The target is a type II toxin-antitoxin system RelE/ParE family toxin from Micrococcaceae, possibly a single domain of it: MADQVKRQWRWYSPRNEGQPVAKRELLDLPKHGQGALIAAMKRYSTGSERSGEVKPIEDHLMELRTQVGNDPFRLIFFRDTPVHAIALHVFYKNQKKLPRQNKKIAKDRLKTWRQAHRDDVDTRD

The starting design is a 63-residue minibinder: MLSKEEVKKKLEKLVKDYVKSKSDDFGGFLKKIFNVIEKNAPEEDSSLLFDAIAFFFGEKAKQ

Predicted starting complex, target first:
């Protein structure tokens, strides 16, 4: 039986065309990371996230946290509305980048997303 | 102008074809799933994606 969806996911894109960059980042992960994050996204969308799976990191940013063996996979997002979650940045945490680089990427994308939704003509109306 | 049900059927066909092919290219399969949803039902992205992946695991278990 399908659980009731309480939130819909959207994927960050710097433009209104092409494949969203956050979705491409998911596709670049190893298969087990892709599966783990998709499962966590589904649990969040139905309000059934597991303990420790969702954590606030600062301001409006939140993080889906998954682990497969020794491989930590992360998705940084924010809630644009009570029913929309925007996936901003997906990554494998064991990269040799400084931890603050992933947070900066997500913060920059949040800023870009908000500007696009304030400055763009609303084509849906 | 595909309905949600028509998109779901297209996704189920993609799943069945992938399982039947016995391919190891999960990333390519997932990209095809995303492309169908994005083209036809972008506002239903998460619902259709999760249902398709659940269907995939069900079909895989039948092998």
């Amino acid at each position: 039986m399908a659980d009731q969806v309480k939130r819909q996911w959207r994927w960050y894109s710097p433009r209104n065309e092409g494949q969203p960059v956050a979705k491409r980042e998911l596709l670049d992960l190893p298969k087990h990371g892709q599966g783990a994050l998709i499962a966590a996204m589904k649990r969040y969308s139905t309000g059934s996230e597991r303990s420790g799976e969702v954590k606030p990191i600062e301001d409006h940013l939140m993080e889906l946290r998954t682990q497969v063996g020794n491989d930590p996979f992360r998705l940084i997002f924010f809630r644009d509305t009570p029913v929309h979650a925007i996936a901003l940045h997906v990554f494998y945490k064991n990269q040799k980048k400084l931890p603050r680089q992933n947070k900066k990427i997500a913060k920059d994308r949040l800023k870009t997303w908000r500007q696009a939704h304030r400055d763009d003509v609303d084509t849906r109306d | 102008m595909l309905s949600k049900e028509e998109v779901k059927k297209k996704l189920e066909k993609l799943v069945k074809d992938y399982v039947k092919s016995k391919s190891d290219d999960f990333g390519g399969f997932l990209k095809k799933i995303f492309n169908v949803i994005e083209k036809n039902a972008p506002e239903e992205d998460s619902s259709l994606l999760f249902d398709a992946i659940a269907f995939f695991f069900g079909e895989k278990a039948k092998q």

The site on the target has a helical part (Lys23, Leu26, Leu27, Lys31, Gln34, Ile38, Met41, Lys42 and Ser45), a strand running from Gln8 to Trp11, and the loop residues Lys6, Arg7, Gln19, Pro20 and Leu29. All structures and binding outcomes here are computed, not measured. Each mutant is made from the best design so far, the incumbent, and compared with it.

## Mutant 1: Gly27Ser

A change is made in the binder's second helix: glycine 27 to serine. The starting design has no reliable placement on the target, so the glycine has no known partners. The predicted outcome for binding is a large improvement.

Ser27 hydrogen-bonds to the target's Gln34. This bond probably helps locate the helix, which may also be steadier without a flexible glycine. The mutant becomes the incumbent.

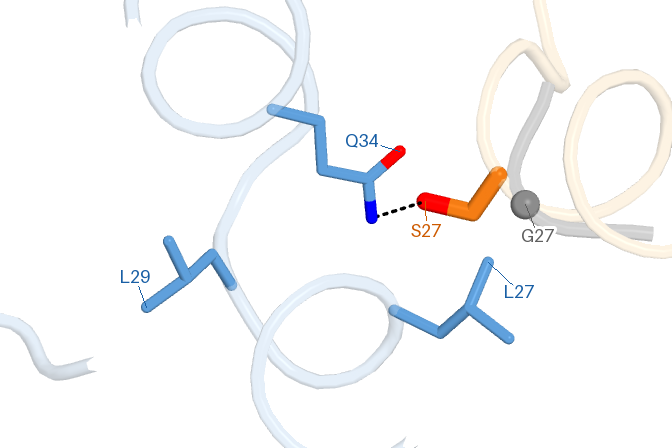
Glycine 27 to serine, with the old residue in gray, the new side chain in orange, and the target's Leu27, Leu29 and Gln34 in blue. In every panel, a dashed line is a polar contact in that particular model; the text goes by what most predictions agree on, which may be fewer bonds.

## Mutant 2: Glu38Asp

Glu38, in the binder's second helix, forms a salt bridge with the target's Lys23. The binder with glutamate 38 to aspartate is expected to bind less avidly than the incumbent.

Asp38 keeps the bridge, but other contacts rearrange. The binder's Asp45 gains a hydrogen bond to Trp11 and a salt bridge with Lys23, while its Ser46 loses its hydrogen bonds to Gln8. The shorter acid may reach Lys23 only at the expense of the fit along the strand. Glu38 stays.

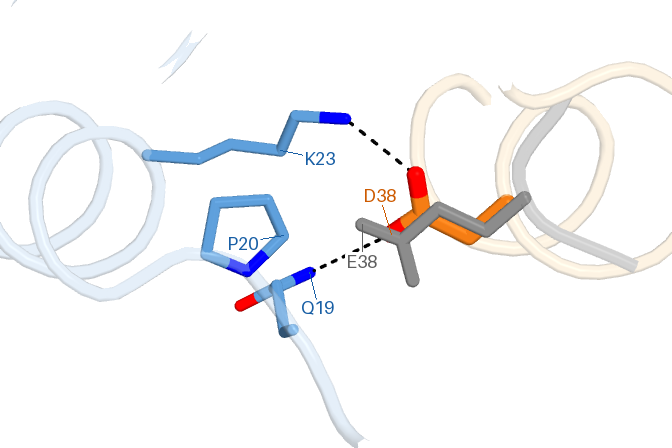
Glutamate 38 to aspartate, with the target's Gln19, Pro20 and Lys23.

## Mutant 3: Asp45Ser

Asp45 lies in the loop before the binder's third helix and only grazes the target's Gln8. Given aspartate 45 to serine, the model expects greatly diminished binding.

The mutant cannot be placed reliably, which so faint a contact does not explain. The aspartate may shape the loop or complement this lysine-rich site. It is retained.

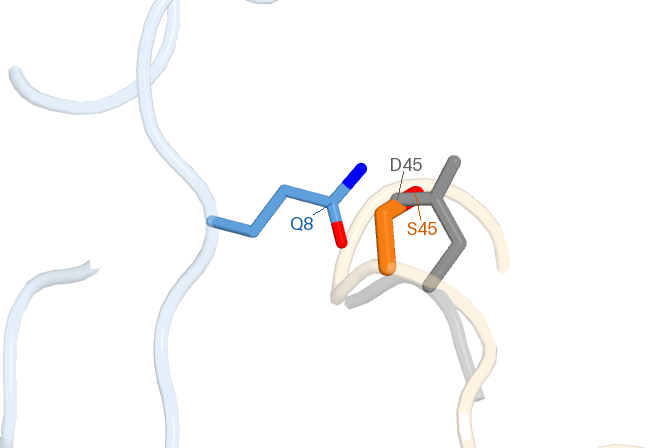
Aspartate 45 to serine, beside the target's Gln8.

## Mutant 4: Glu38Arg

The mutation glutamate 38 to arginine reverses the charge of the binder residue paired with the target's Lys23. Compared with the incumbent, its predicted binding is judged far worse.

No dependable binding arrangement emerges. Arginine cannot form the salt bridge and probably repels the lysine, so the incumbent stands.

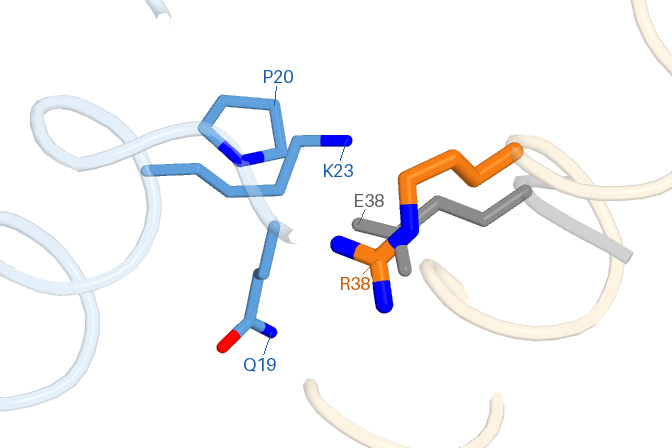
Glutamate 38 to arginine, overlaid near the target's Gln19, Pro20 and Lys23.

## Mutant 5: Phe26Tyr

Phe26, in the binder's second helix, rests against the target's Lys31 and Gln34. Predicted affinity following phenylalanine 26 to tyrosine turns out much lower.

Tyr26 still meets Lys31 but not Gln34, a small difference that hardly accounts for the decline. The added hydroxyl may crowd the ring's surroundings or lose its water without gaining a partner. Phe26 is kept.

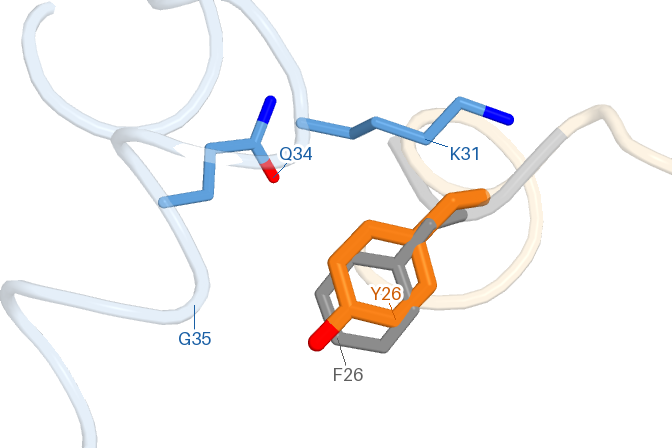
Phenylalanine 26 to tyrosine, with the target's Lys31, Gln34 and Gly35.

## Mutant 6: Ser46Gln

Ser46, at the start of the binder's third helix, hydrogen-bonds to the target's Gln8 through both backbone and side chain. It also lies against Trp9 and bonds to that residue's backbone. The change here is serine 46 to glutamine, and the predicted outcome is a steep decline.

Gln46 holds no lasting contact, the binder shifts, and its Phe34 leaves the target's Trp11. Glutamine is probably too long for so close an approach to the strand. The mutation is dropped.

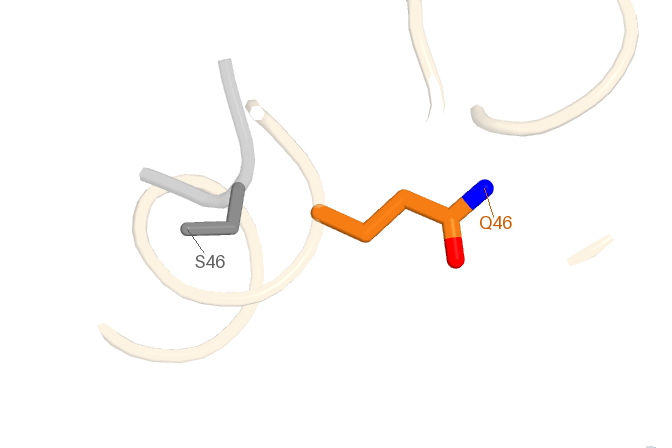
Serine 46 to glutamine in an overlay of the two binders, with no target residue near enough to draw.

## Mutant 7: Ser46Asn

The next mutation, serine 46 to asparagine, puts a shorter amide where the serine meets the target's Gln8 and Trp9. This binder is predicted to bind much less avidly than the incumbent.

Asn46 preserves the Trp9 contacts and adds a hydrogen bond to Trp11, but the bonds to Gln8 are gone. Hydrogen bonds are not interchangeable, and serine's compact geometry seems to matter more than polarity alone. Ser46 remains.

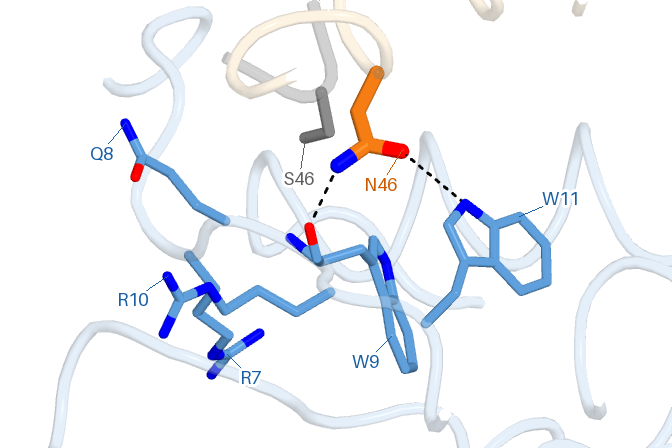
Serine 46 to asparagine, along the target's Arg7 to Trp11.

## Mutant 8: Ser47Asp

Ser47, the next residue in the binder's third helix, brushes the target's Gln8. Given serine 47 to aspartate, the model expects improved binding.

Asp47 forms a salt bridge with the target's Lys6, a likely source of the gain. An acid near a helix's amino end also tends to stabilize that helix. This mutant, carrying Ser27 and Asp47, becomes the incumbent.

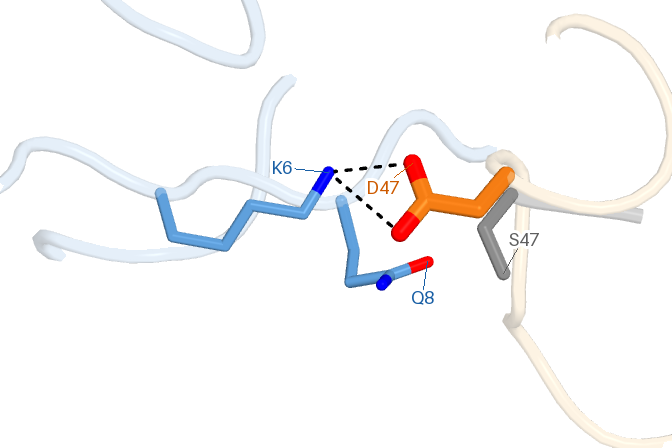
Serine 47 to aspartate, with the target's Lys6 and Gln8.

## Mutant 9: Glu38Lys

The binder's Glu38 still pairs with the target's Lys23 when the glutamate 38 to lysine mutant is assessed. Its predicted binding is judged far worse than the incumbent's.

The binder no longer settles convincingly on the target. As with arginine, the likely cause is an attraction turned into a repulsion. The glutamate stays.

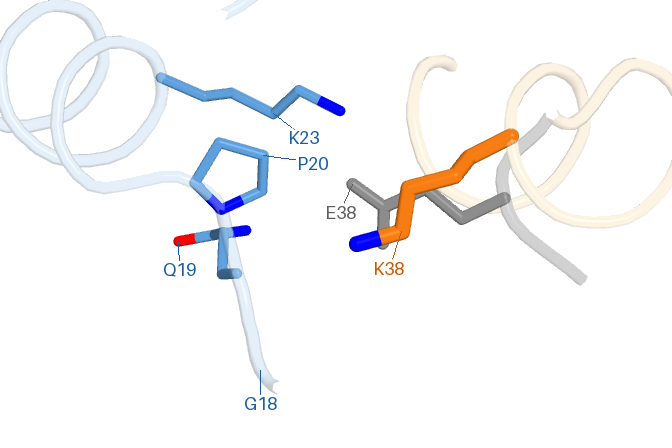
Glutamate 38 to lysine, overlaid near the target's Gln19, Pro20 and Lys23.

## Mutant 10: Phe34Glu

Phe34 projects from the binder's second helix into a patch formed by the target's Trp11, Lys23, Leu26 and Leu27. Computed affinity following phenylalanine 34 to glutamate turns out much lower.

The binder docks differently, with Glu34 lying against the target's Lys42 and forming a salt bridge to it. Burying a carboxylate among tryptophan and leucines is costly, which probably drives it from the original patch. Phe34 is retained.

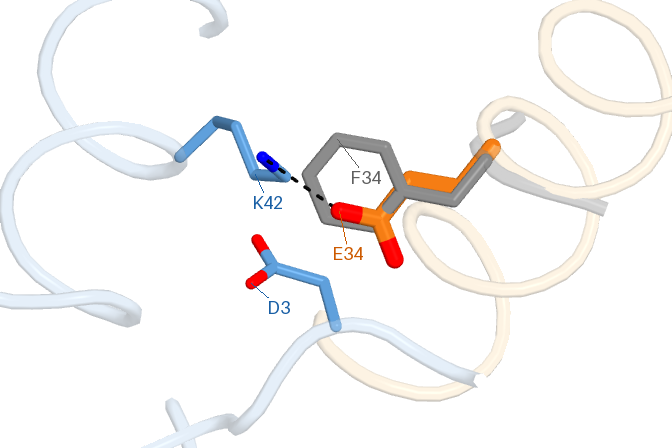
Phenylalanine 34 to glutamate in an overlay of the two binders, with the target's Asp3 and Lys42.

## Mutant 11: Phe34Asp

Another change is made to the binder's ring beside the target's Trp11, Lys23, Leu26 and Leu27: phenylalanine 34 to aspartate. The predicted outcome for binding is a large decline.

Again the binder sits differently, and the acid pairs with Lys42. With either acid, a new salt bridge apparently cannot replace the nonpolar contact. The incumbent is unchanged.

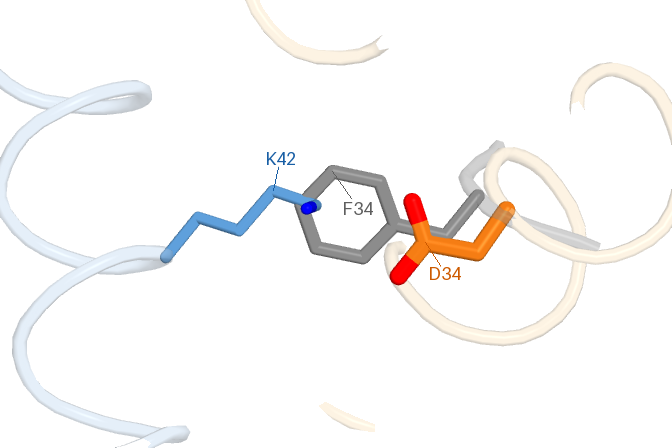
Phenylalanine 34 to aspartate in an overlay of the two binders, with the target's Lys42.

## Mutant 12: Glu38Arg with Asp47

The mutation glutamate 38 to arginine now replaces the partner of the target's Lys23 in a binder that carries Asp47. This mutant is expected to bind far less avidly than the incumbent.

Its placement is again uncertain. The added bridge to Lys6 does not seem to offset like charges meeting at Lys23, and Glu38 is kept.

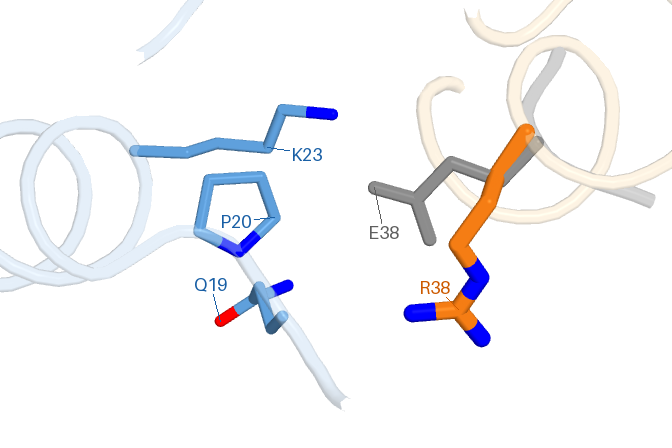
Glutamate 38 to arginine, again overlaid near the target's Gln19, Pro20 and Lys23.

## Mutant 13: Leu30Met

Leu30, in the binder's second helix, nestles among the target's Leu27, Gln34 and Ile38. Given leucine 30 to methionine, the model expects diminished binding.

Met30 meets the same residues only lightly, and the binder's Ser27 loses its hydrogen bond to Gln34. Both side chains are nonpolar, so the difference is probably shape, with branched leucine filling the space better than slender methionine. Leu30 stays.

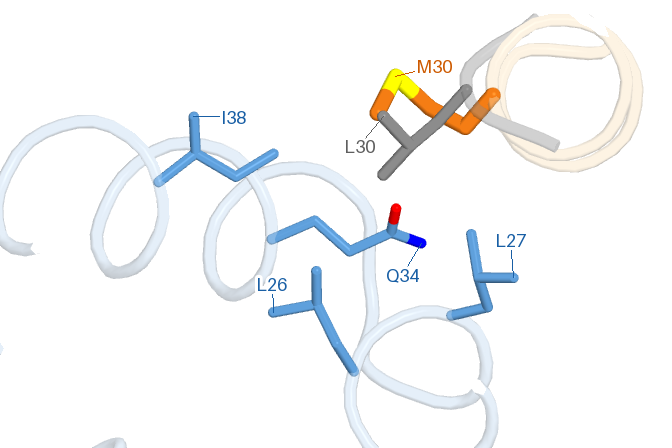
Leucine 30 to methionine, among the target's Leu26, Leu27, Gln34 and Ile38.

## Mutant 14: Phe50Leu

Phe50, in the binder's third helix, contacts Trp9 on the target's strand and Ile38, Met41 and Lys42 in its helical part. The phenylalanine 50 to leucine mutant is assessed against the incumbent, and its predicted binding is judged far worse.

No trustworthy complex results. Leucine is probably too small to span these residues, and it offers the tryptophan no aromatic ring. Phe50 remains.

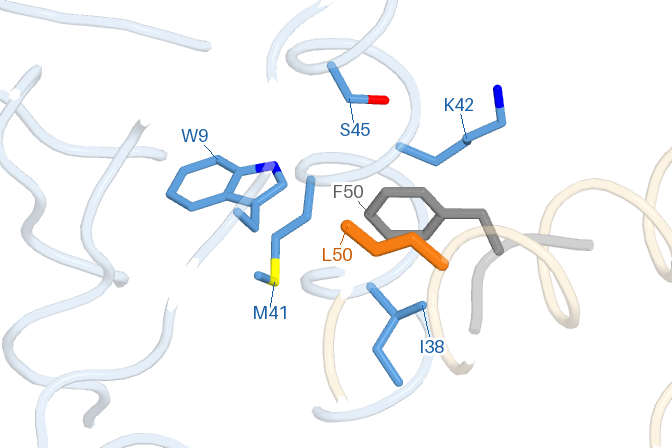
Phenylalanine 50 to leucine, with the target's Trp9, Ile38, Met41 and Lys42.

## Mutant 15: Lys31Glu

The binder's Lys31, in its second helix, leans against the target's Leu27. Modelled affinity following lysine 31 to glutamate turns out much lower.

The mutant has no well-defined position on the target. Lysine's long hydrocarbon stem may cover the leucine better than glutamate can, though that contact alone hardly explains so large a loss. Adding an acid is thus no automatic gain at this basic site, and the lysine is kept.

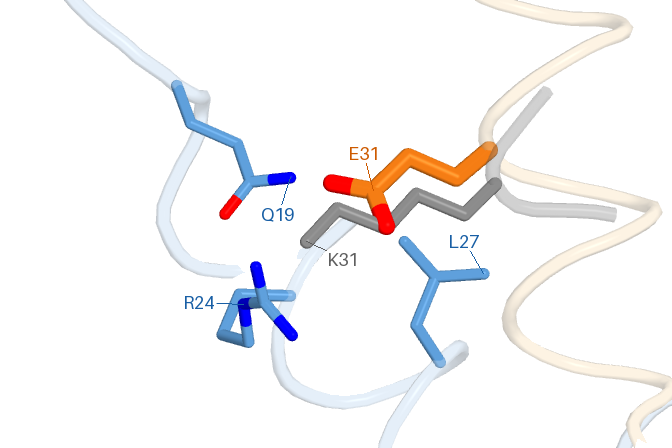
Lysine 31 to glutamate, near the target's Gln19, Arg24 and Leu27.

## Mutant 16: Leu49Ile

Leu49, in the binder's third helix, makes only glancing contact with the target's Trp11 and Ile38. The change is leucine 49 to isoleucine, and the predicted outcome for binding is a sharp decline.

The binder cannot be docked with confidence, and its contacts give little clue why. Isoleucine branches next to the backbone and may disturb the helix or the binder's own core. The mutation is discarded.

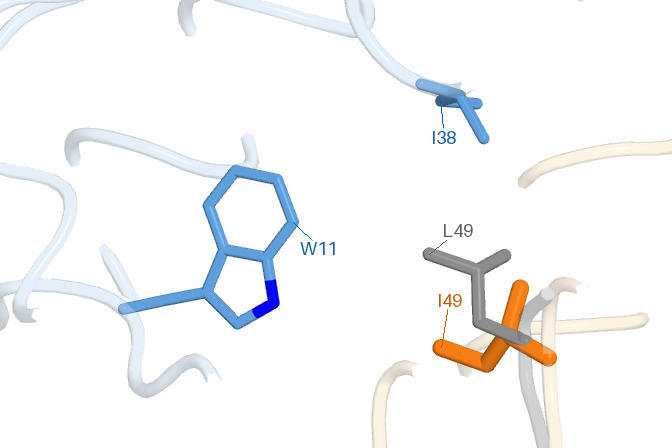
Leucine 49 to isoleucine, overlaid beside the target's Trp11 and Ile38.

## Mutant 17: Ser46Val

The mutation serine 46 to valine puts a branched, nonpolar side chain where the binder hydrogen-bonds to the target's Gln8 and Trp9. This binder is predicted to bind much less avidly than the incumbent.

No clear binding mode survives. Valine lacks the hydroxyl, and its extra bulk probably keeps the binder from reaching the strand. The serine stays.

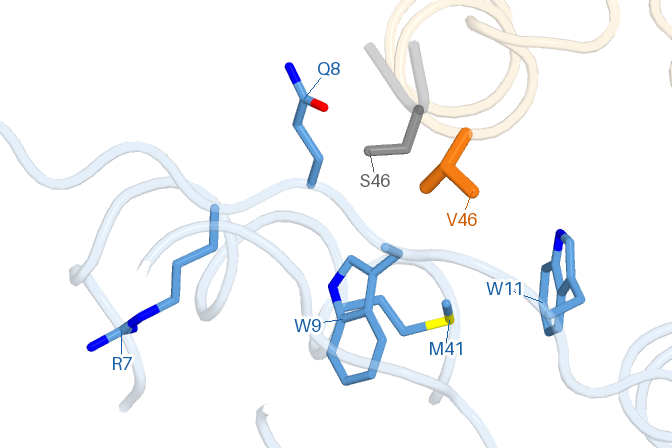
Serine 46 to valine, with the target's Gln8, Trp9, Trp11 and Met41.

## Mutant 18: Ser46Tyr

With serine 46 to tyrosine, the binder residue facing the target's Gln8 and Trp9 keeps a hydroxyl but carries it on a ring. The model expects greatly diminished binding.

This mutant also lacks a credible placement, and the incumbent stands. All the replacements tried here are larger than serine, which suggests that the position needs a hydroxyl close to the backbone and little else.

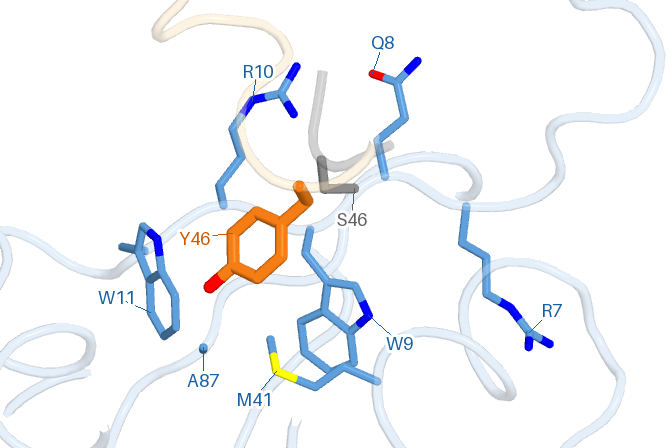
Serine 46 to tyrosine, with the target's Arg7 to Trp11 and Met41.

## What this target wants

The best design overall is mutant 8, which carries glycine 27 to serine and serine 47 to aspartate: MLSKEEVKKKLEKLVKDYVKSKSDDFSGFLKKIFNVIEKNAPEEDSDLLFDAIAFFFGEKAKQ

It is predicted to bind far better than the starting design, and its interface is modelled with confidence.

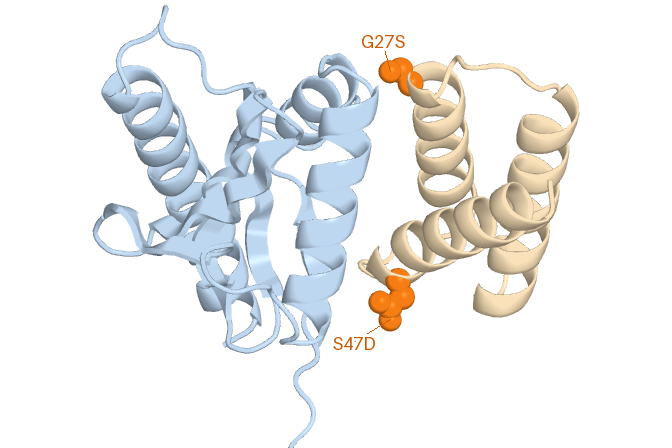
The final complex, with the target in pale blue, the binder in pale orange, and the side chains that differ from the start as orange spheres.

The predictions favor a well-fitted nonpolar center. The binder's Phe34 covers the patch around the target's Trp11, Leu26 and Leu27, and its Phe50 spans Trp9, Ile38, Met41 and Lys42. Both appear to need a large nonpolar side chain, while position 30 prefers branched leucine against the target's Leu27, Gln34 and Ile38. At the edge, the binder's Phe26 meets the target's Lys31, and the binder's Lys31 meets the target's Leu27.

Around this center, they favor small hydrogen-bonding residues and well-placed acids. The binder's Ser27 bonds to Gln34, and its Ser46 holds the strand at Gln8 and Trp9. Its Glu38 pairs with Lys23, Asp47 with Lys6, and Glu44 with Arg10, although Glu44 is never varied.

They disfavor a positive charge or a shorter acid at binder position 38, acids at 31 or 34, and larger side chains at 46. Even conservative substitutions at 26, 30, 49 and 50 lower predicted binding. The binder's Asp45 and Leu49 are worth keeping despite their faint contact with the target, perhaps because they hold the interface residues in place.